Engineer: The target is a rubrerythrin diiron-binding domain-containing protein from Nitrospinota.

Target sequence: MVISNKELLEISTQIERDGRLFYLELSKHVDDPTVNEFLQVMAREEALHEVQFKEMLEKKGDQVYGWEDHQGLRDMMEKEFKTDIFPPIEEIMEHVTKVKGIEKALDFAVEAETVAGEFYGLLIDMCNNIEVKTLLVLLQKAEHDHLERIQLLRKEFLKKSPESK

Starting binder sequence: NKRLINLRDDLMYLIAISAEFRYPDDEELQEKAEELFDYALDDDLDDDDIDEAEEYIEEIVDGAEDEKDKEHLESLMNFFRSVVKLLNQ

In silico complex, binder last:
């Protein structure tokens, strides 16, 4: 069975969707209004990326991107790889303190965004379509920006924590 | 292939922190996660090291008792296997 370019782009939009849901669920555990709003902004950015991929899919459909003949990449995509990169948030939050659980969830987010960025990098390296490649480069840069902002958020959150006093 | 190597190592790290967070009181899984962390952070892994890392990953997946945890970890393990397969091509 040959995975289509449409399916490959849908997998990428699924990654963005799962990130959106992760940040929204995490925000429900955060009382600090600044940190809570930041997480909701992150979720909104993931939703925008999902829209961008869906619009490209509608516009580009079954064009040739260069991935079509790479059997190993196609095998990876065909396993309904729906990007279970992001862990169930409830299990992380089972820790002794809410602060520790939120800190660990942010550590997960950093690593999940790193994996997503490297995945987009793989697609970029194999892509021959300049419009698709350009979008993937922008999304990879967005994942890098997310990493930096999460690290700053974690630092600010720990400074405001009652346990850091 | 630098991108694939980074992805391979990042997946090992993600699997290790998943096991660490989900099973904090399971000493056996914590030990396996710690070994996997060491592989994920090592810049100079050979094929035997990768085979050993995969064995730790399989033991983590096998040791996960919660069905949702096991499904998530199996997905990450399959991703790791696919990346290793691509590297060998």
């Amino acid at each position: 069975m040959v995975i289509s370019n449409k399916e490959l782009l849908e997998i990428s939009t699924q990654i963005e969707r799962d990130g959106r849901l992760f940040y929204l669920e995490l925000s429900k555990h955060v009382d600090d209004p600044t940190v809570n709003e930041f997480l909701q902004v992150m979720a909104r950015e993931e939703a925008l990326h999902e829209v961008q991929f869906k619009e490209m899919l509608e516009k580009k459909g079954d064009q040739v991107y260069g991935w079509e003949d790479h059997q190993g990449l196609r095998d990876m995509m065909e396993k309904e790889f729906k990007t279970d990169i992001f862990p169930p948030i409830e299990e992380i939050m089972e820790h002794v303190t809410k602060v520790k659980g939120i800190e660990k969830a942010l550590d997960f987010a950093v690593e999940a965004e790193t994996v997503a960025g490297e995945f987009y990098g793989l697609l970029i390296d194999m892509c021959n379509n300049i419009e698709v490649k350009t979008l993937l480069v922008l999304l990879q840069k967005a994942e890098h920006d997310h990493l930096e902002r999460i690290q700053l958020l974690r630092k600010e959150f720990l400074k405001k924590s009652p346990e850091s006093k | 292939n630098k991108r694939l190597i980074n992805l391979r190592d990042d997946l090992m790290y993600l699997i290790a922190i998943s096991a660490e967070f989900r099973y904090p009181d399971d000493e056996e899984l914590q030990e396996k996660a710690e070994e996997l962390f060491d592989y994920a952070l090592d810049d100079d892994l050979d094929d035997d090291d990768i085979d050993e890392a995969e064995e730790y990953i399989e033991e983590i997946v096998d040791g996960a008792e919660d069905e949702k945890d096991k499904e998530h970890l199996e997905s990450l393990m399959n991703f790791f296997r696919s990346v290793v397969k691509l590297l060998n091509q």

Analyst: All the structures and binding outcomes here are computational estimates, and none has been measured.

Engineer: What does L11F+S18I do to the binder?

Analyst: The modelled interface deteriorates. In binder helix 1, Leu11 rests on target Val115 and Ser18 on target Phe108. With both enlarged, the binder cannot be placed reliably. Crowding at either site is plausible, and the starting design remains the parent.

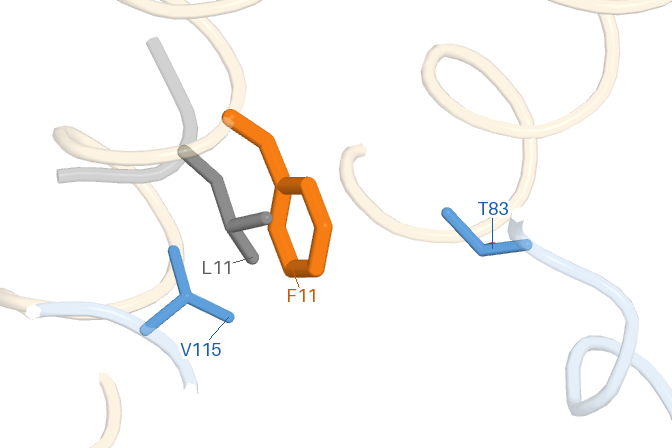
L11F beside target Thr83 and Val115, with the old side chain gray, the new one orange and target residues blue. These views use one predicted model apiece and draw its polar contacts as dashes; the text counts only contacts that most of the models share.

Engineer: And K68R, in helix 4?

Analyst: A predicted gain. Binder Lys68 has no steady partner, whereas arginine forms salt bridges with target Glu90 and Glu91. Its broad charged tip probably spans these acids more easily. This variant becomes the parent.

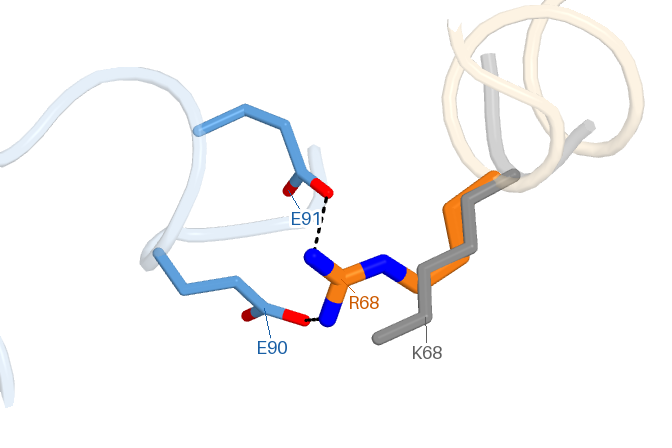
K68R with target Glu90 and Glu91.

Engineer: How about S18K+F79V?

Analyst: It is strongly disfavored by the calculation. Binder Ser18 meets target Phe108, while binder Phe79, in helix 4, lies against target Met76, Thr83 and Ile85. The variant has no dependable binding geometry. Either the new charge or the shrunken hydrophobic side chain could be responsible.

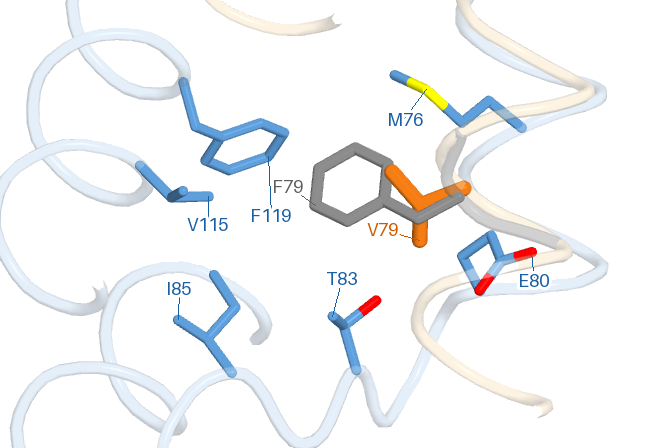
F79V, laid onto the parent's pose, near target Met76, Thr83 and Ile85.

Engineer: What happens with L86F, late in helix 4?

Analyst: The prediction hardly moves. Binder Leu86 contacts target Gly72 and Met76, and phenylalanine also reaches target Leu73, Leu122 and Met126. That wider hydrophobic contact brings no clear benefit here, so the parent stays.

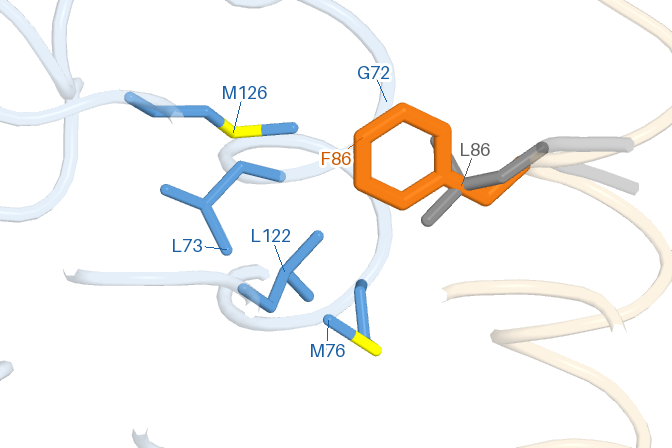
L86F among target Gly72, Leu73, Met76, Leu122 and Met126.

Engineer: And S75K+F79Y?

Analyst: A predicted loss. Binder Ser75 grazes target Asp84, while lysine lies on target Thr83. Binder Tyr79 trades target Met76, Thr83 and Ile85 for Glu80 and Phe81. Its hydroxyl may suit the old site poorly, but the two mutations' effects cannot be separated.

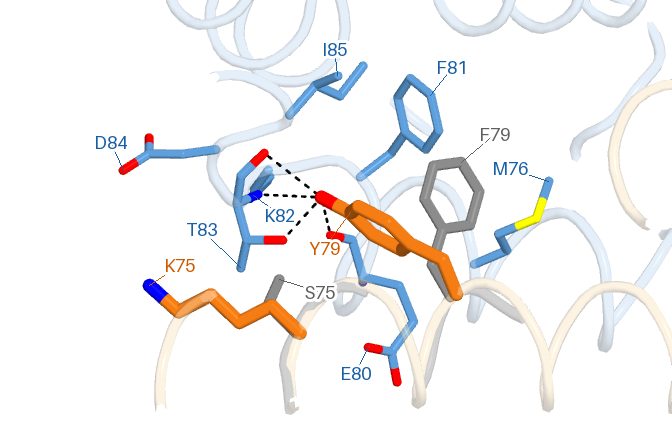
S75K+F79Y with target Met76, Glu80, Phe81, Thr83, Asp84 and Ile85.

Engineer: What about R22Y, in helix 1?

Analyst: The modelled interface improves. The parent's Arg22 only brushes target Pro87 and Pro88. Tyrosine settles against target Glu91 and His95, and its backbone hydrogen-bonds to that histidine. The ring probably offers a firmer packing surface than flexible arginine. R22Y joins K68R in the parent.

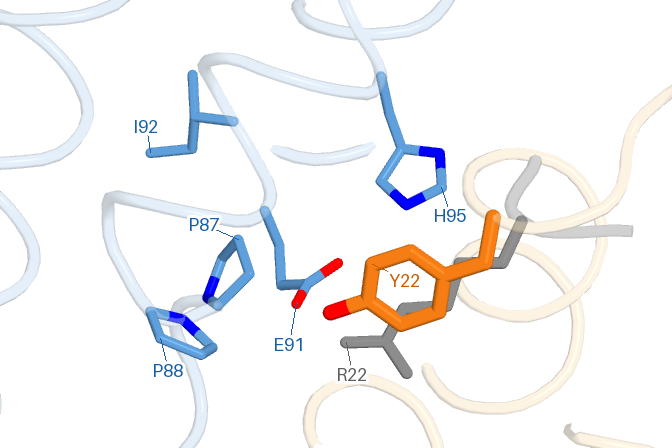
R22Y near target Pro87, Pro88, Glu91 and His95.

Engineer: How does F79H fare?

Analyst: It is predicted to be very harmful. Binder Phe79 now sits against target Phe81, Thr83 and Ile85. Histidine keeps only Phe81 of these and hydrogen-bonds to the backbone of target Glu80, while binder Leu14 loses target Ile85. A polar bond apparently cannot replace the packing on this loop.

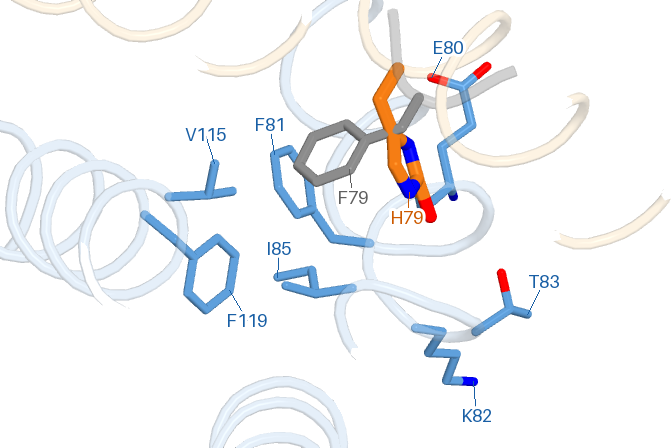
F79H with target Glu80, Phe81, Thr83 and Ile85.

Engineer: And D10S, in helix 1?

Analyst: It is predicted to be harmless, with no gain to carry forward. Binder Asp10 touches target Thr114 and lies near the like charge of target Glu118. Serine removes that charge but only skims target Thr114 and Val115. Reduced repulsion and reduced contact may cancel out.

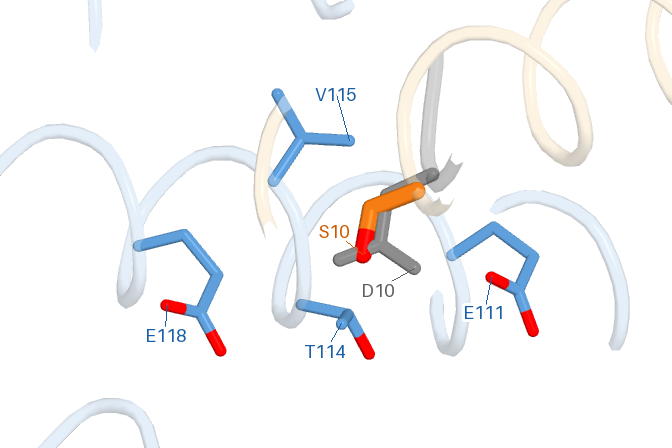
D10S near target Glu111, Thr114, Val115 and Glu118.

Engineer: What does E20S do, further along that helix?

Analyst: The calculation disfavors it. Binder Glu20 forms a salt bridge with target Lys104, whereas the short, neutral serine finds no lasting partner. Binder Tyr22 also comes off target Glu91. The missing charge pair is the likely cause.

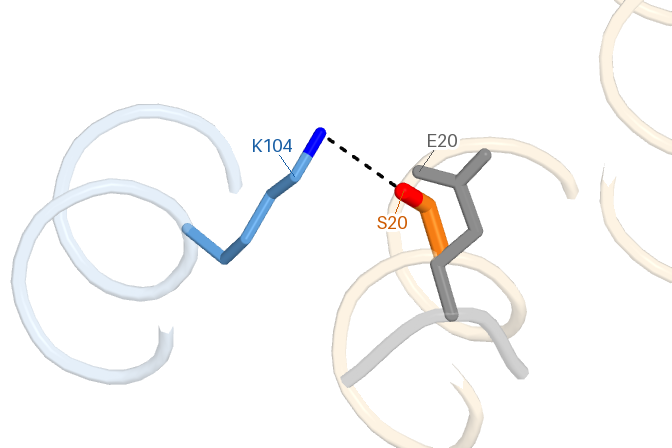
E20S with target Lys104.

Engineer: And next door, F21Y?

Analyst: A large predicted loss. Binder Phe21 nestles among target His95, Val96, Lys104 and Phe108. Tyrosine exchanges His95 and Val96 for target Ile92, and binder Tyr22 stops packing against His95 too. The site seems to accommodate an added hydroxyl poorly.

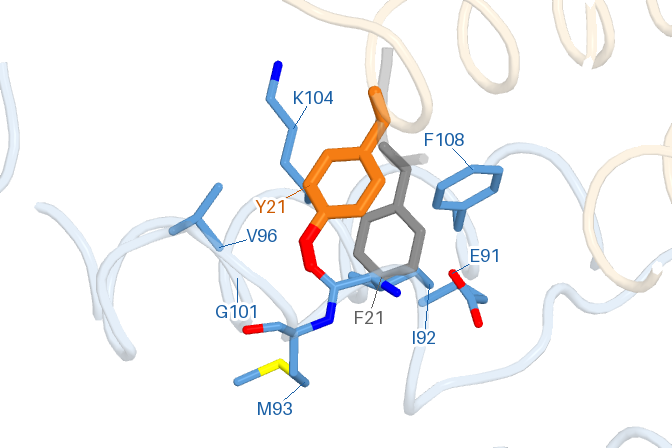
F21Y among target Ile92, Val96, Lys104 and Phe108.

Engineer: What about L4M+Y22R?

Analyst: The modelled interface deteriorates. Early in binder helix 1, Met4 contacts target Leu122 just as leucine does. Binder Arg22 hydrogen-bonds to the backbone of target Glu91 but gives up tyrosine's packing against target Glu91 and His95. Since Y22R undoes a mutation favored on its own, it is the likelier cause.

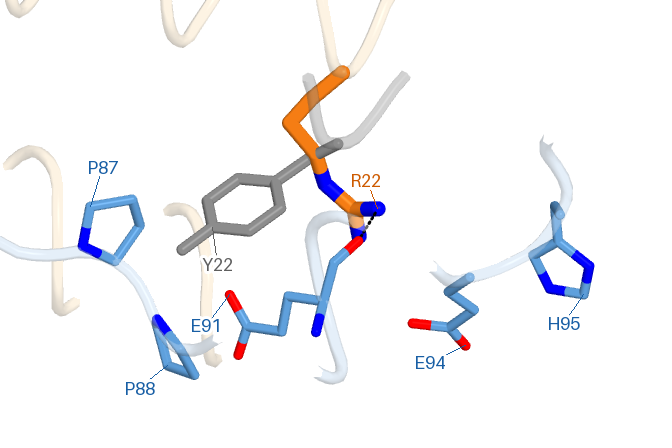
Y22R near target Glu91, Glu94 and His95.

Engineer: How does D10I come out?

Analyst: It is heavily disfavored by the calculation. Isoleucine keeps aspartate's contact with target Thr114 and adds Val115, but binder Leu14 loses target Ile85 and Val115, and binder Tyr22 loses its packing with target His95. Serine is tolerated here, so the trouble is probably branched bulk shifting the helix rather than the lost charge.

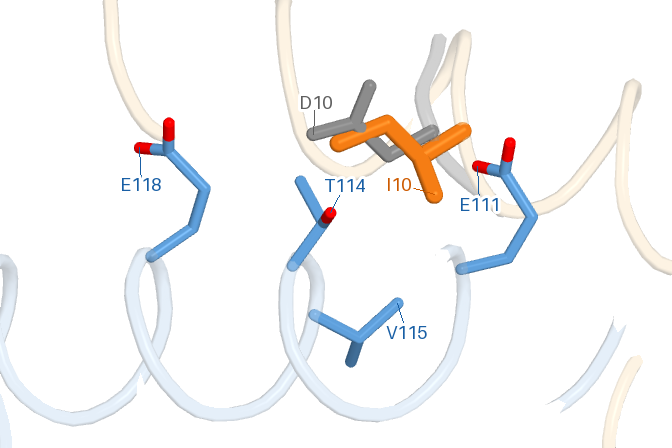
D10I beside target Glu111, Thr114, Val115 and Glu118.

Engineer: And F21H?

Analyst: The modelled interface deteriorates sharply. Binder His21 retains target Lys104 and Phe108 and hydrogen-bonds to the backbone of target Ile92. Like tyrosine, though, it loses target His95 and Val96. Together these variants suggest that the site prefers a wholly nonpolar ring.

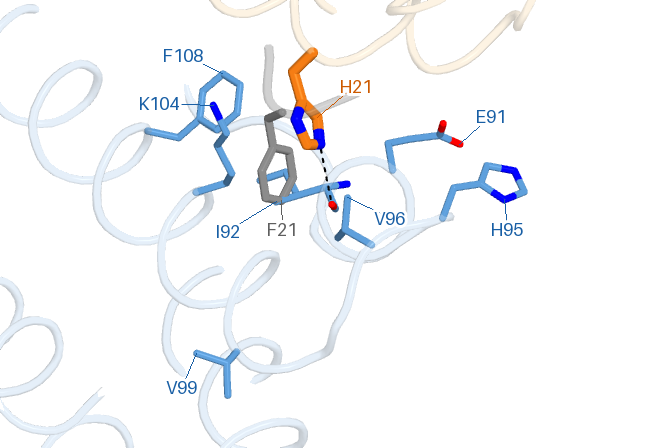
F21H among target Ile92, His95, Val96, Lys104 and Phe108.

Engineer: What happens with S18A+L86F?

Analyst: The pair is predicted to be helpful and enters the parent. Binder Ala18 sits against target Phe108, which serine scarcely reaches. Binder Phe86 again adds target Leu73, Leu122 and Met126 to leucine's contacts. Both put nonpolar surface against nonpolar surface. L86F alone is neutral in an earlier parent, which hints at a role for alanine, but no variant isolates S18A.

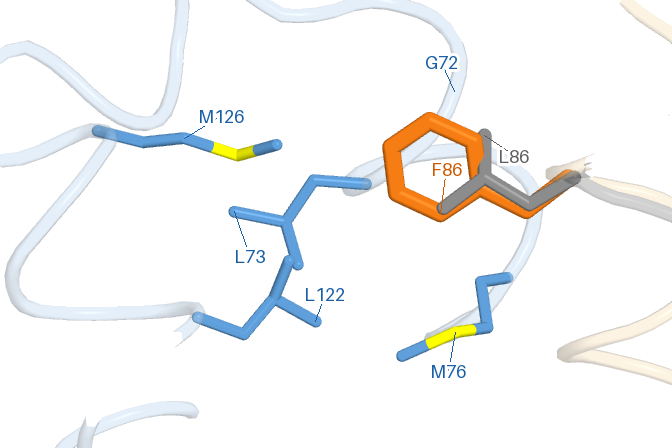
L86F with target Gly72, Leu73, Met76, Leu122 and Met126.

Engineer: And S82G, in helix 4?

Analyst: There is essentially no predicted change, and the parent keeps serine. Binder Ser82 rests on target Met76, which glycine hardly meets, while binder Gln89 gains a hydrogen bond to the backbone of target Gly72. The serine contact may be minor, or its loss may be offset.

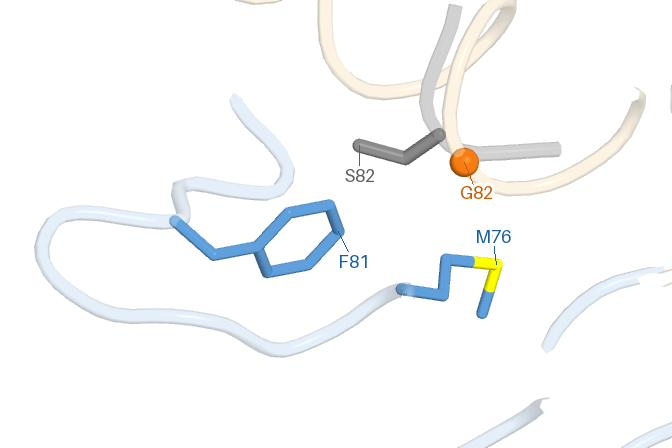
S82G near target Met76 and Phe81.

Engineer: How about F79L?

Analyst: It is predicted to be harmful. Leucine contacts target Glu80 in place of Phe81, Thr83 and Ile85. Binder Leu14 also loses target Ile85, and binder Phe86 loses target Leu122. Hydrophobicity alone seems insufficient without phenylalanine's reach and flat shape.

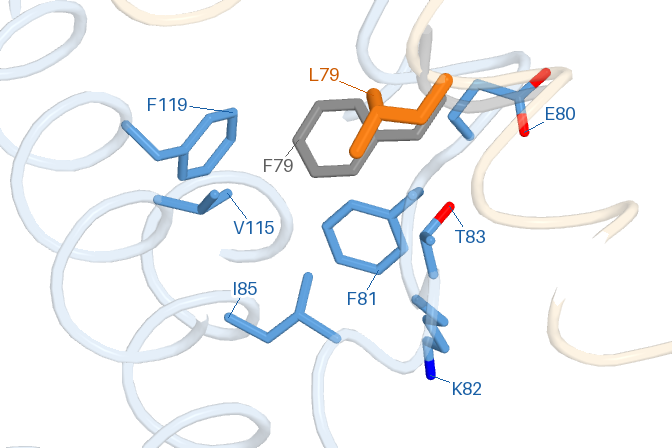
F79L with target Glu80, Phe81, Thr83 and Ile85.

Engineer: What does R68M do?

Analyst: The calculation is about even, so arginine stays. Binder Arg68 now touches target Glu90 and forms salt bridges with target Glu91 and Glu94. Methionine instead lies along target Pro88, Glu90 and Glu91. Packing can apparently stand in for charge pairing here.

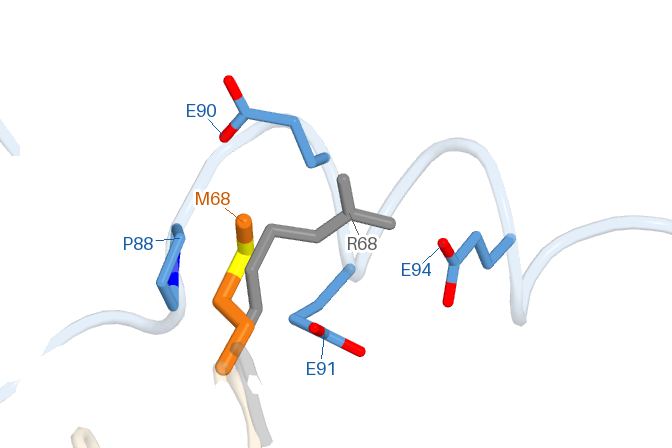
R68M near target Pro88, Glu90, Glu91 and Glu94.

Engineer: And L11K?

Analyst: The predicted loss is large. Binder Leu11 makes only glancing contact with target Val115, yet with lysine no reliable placement emerges. That slight contact does not explain the result, though a charge in nonpolar surroundings might disturb the interface or the binder's own fold.

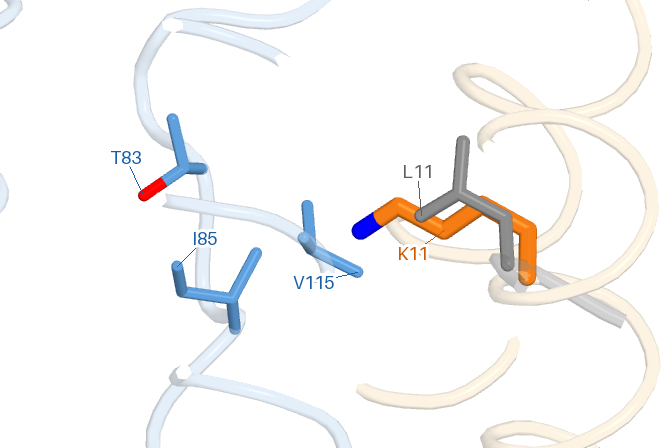
L11K with target Thr83, Ile85 and Val115.

Engineer: Which design is best overall?

Analyst: The one carrying S18A+R22Y+K68R+L86F. Its interface is confidently modelled and represents a large predicted gain over the start.

Final binder sequence: NKRLINLRDDLMYLIAIAAEFYYPDDEELQEKAEELFDYALDDDLDDDDIDEAEEYIEEIVDGAEDERDKEHLESLMNFFRSVVKFLNQ

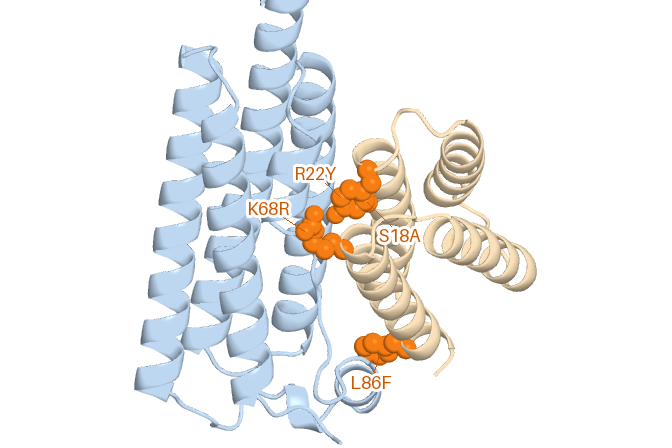
The final complex, with the target pale blue, the binder pale orange and side chains that differ from the start as orange spheres.

Engineer: So what does this target want from a binder?

Analyst: The predictions favor phenylalanine at binder position 21, against target His95, Val96, Lys104 and Phe108, and at position 79, against the target loop bearing Phe81, Thr83 and Ile85. Around these, they favor binder Tyr22 beside target His95, binder Glu20 paired with target Lys104, and arginine or methionine at binder position 68, along target Glu90 and Glu91. A small, nonpolar Ala18 and an aromatic Phe86 in the binder are favored as a pair.

The calculations argue against polar rings at binder positions 21 and 79, even when they add a hydrogen bond. They also disfavor leucine at 79, lysine at 11 and isoleucine at 10, while tolerating small replacements such as serine at 10 and glycine at 82.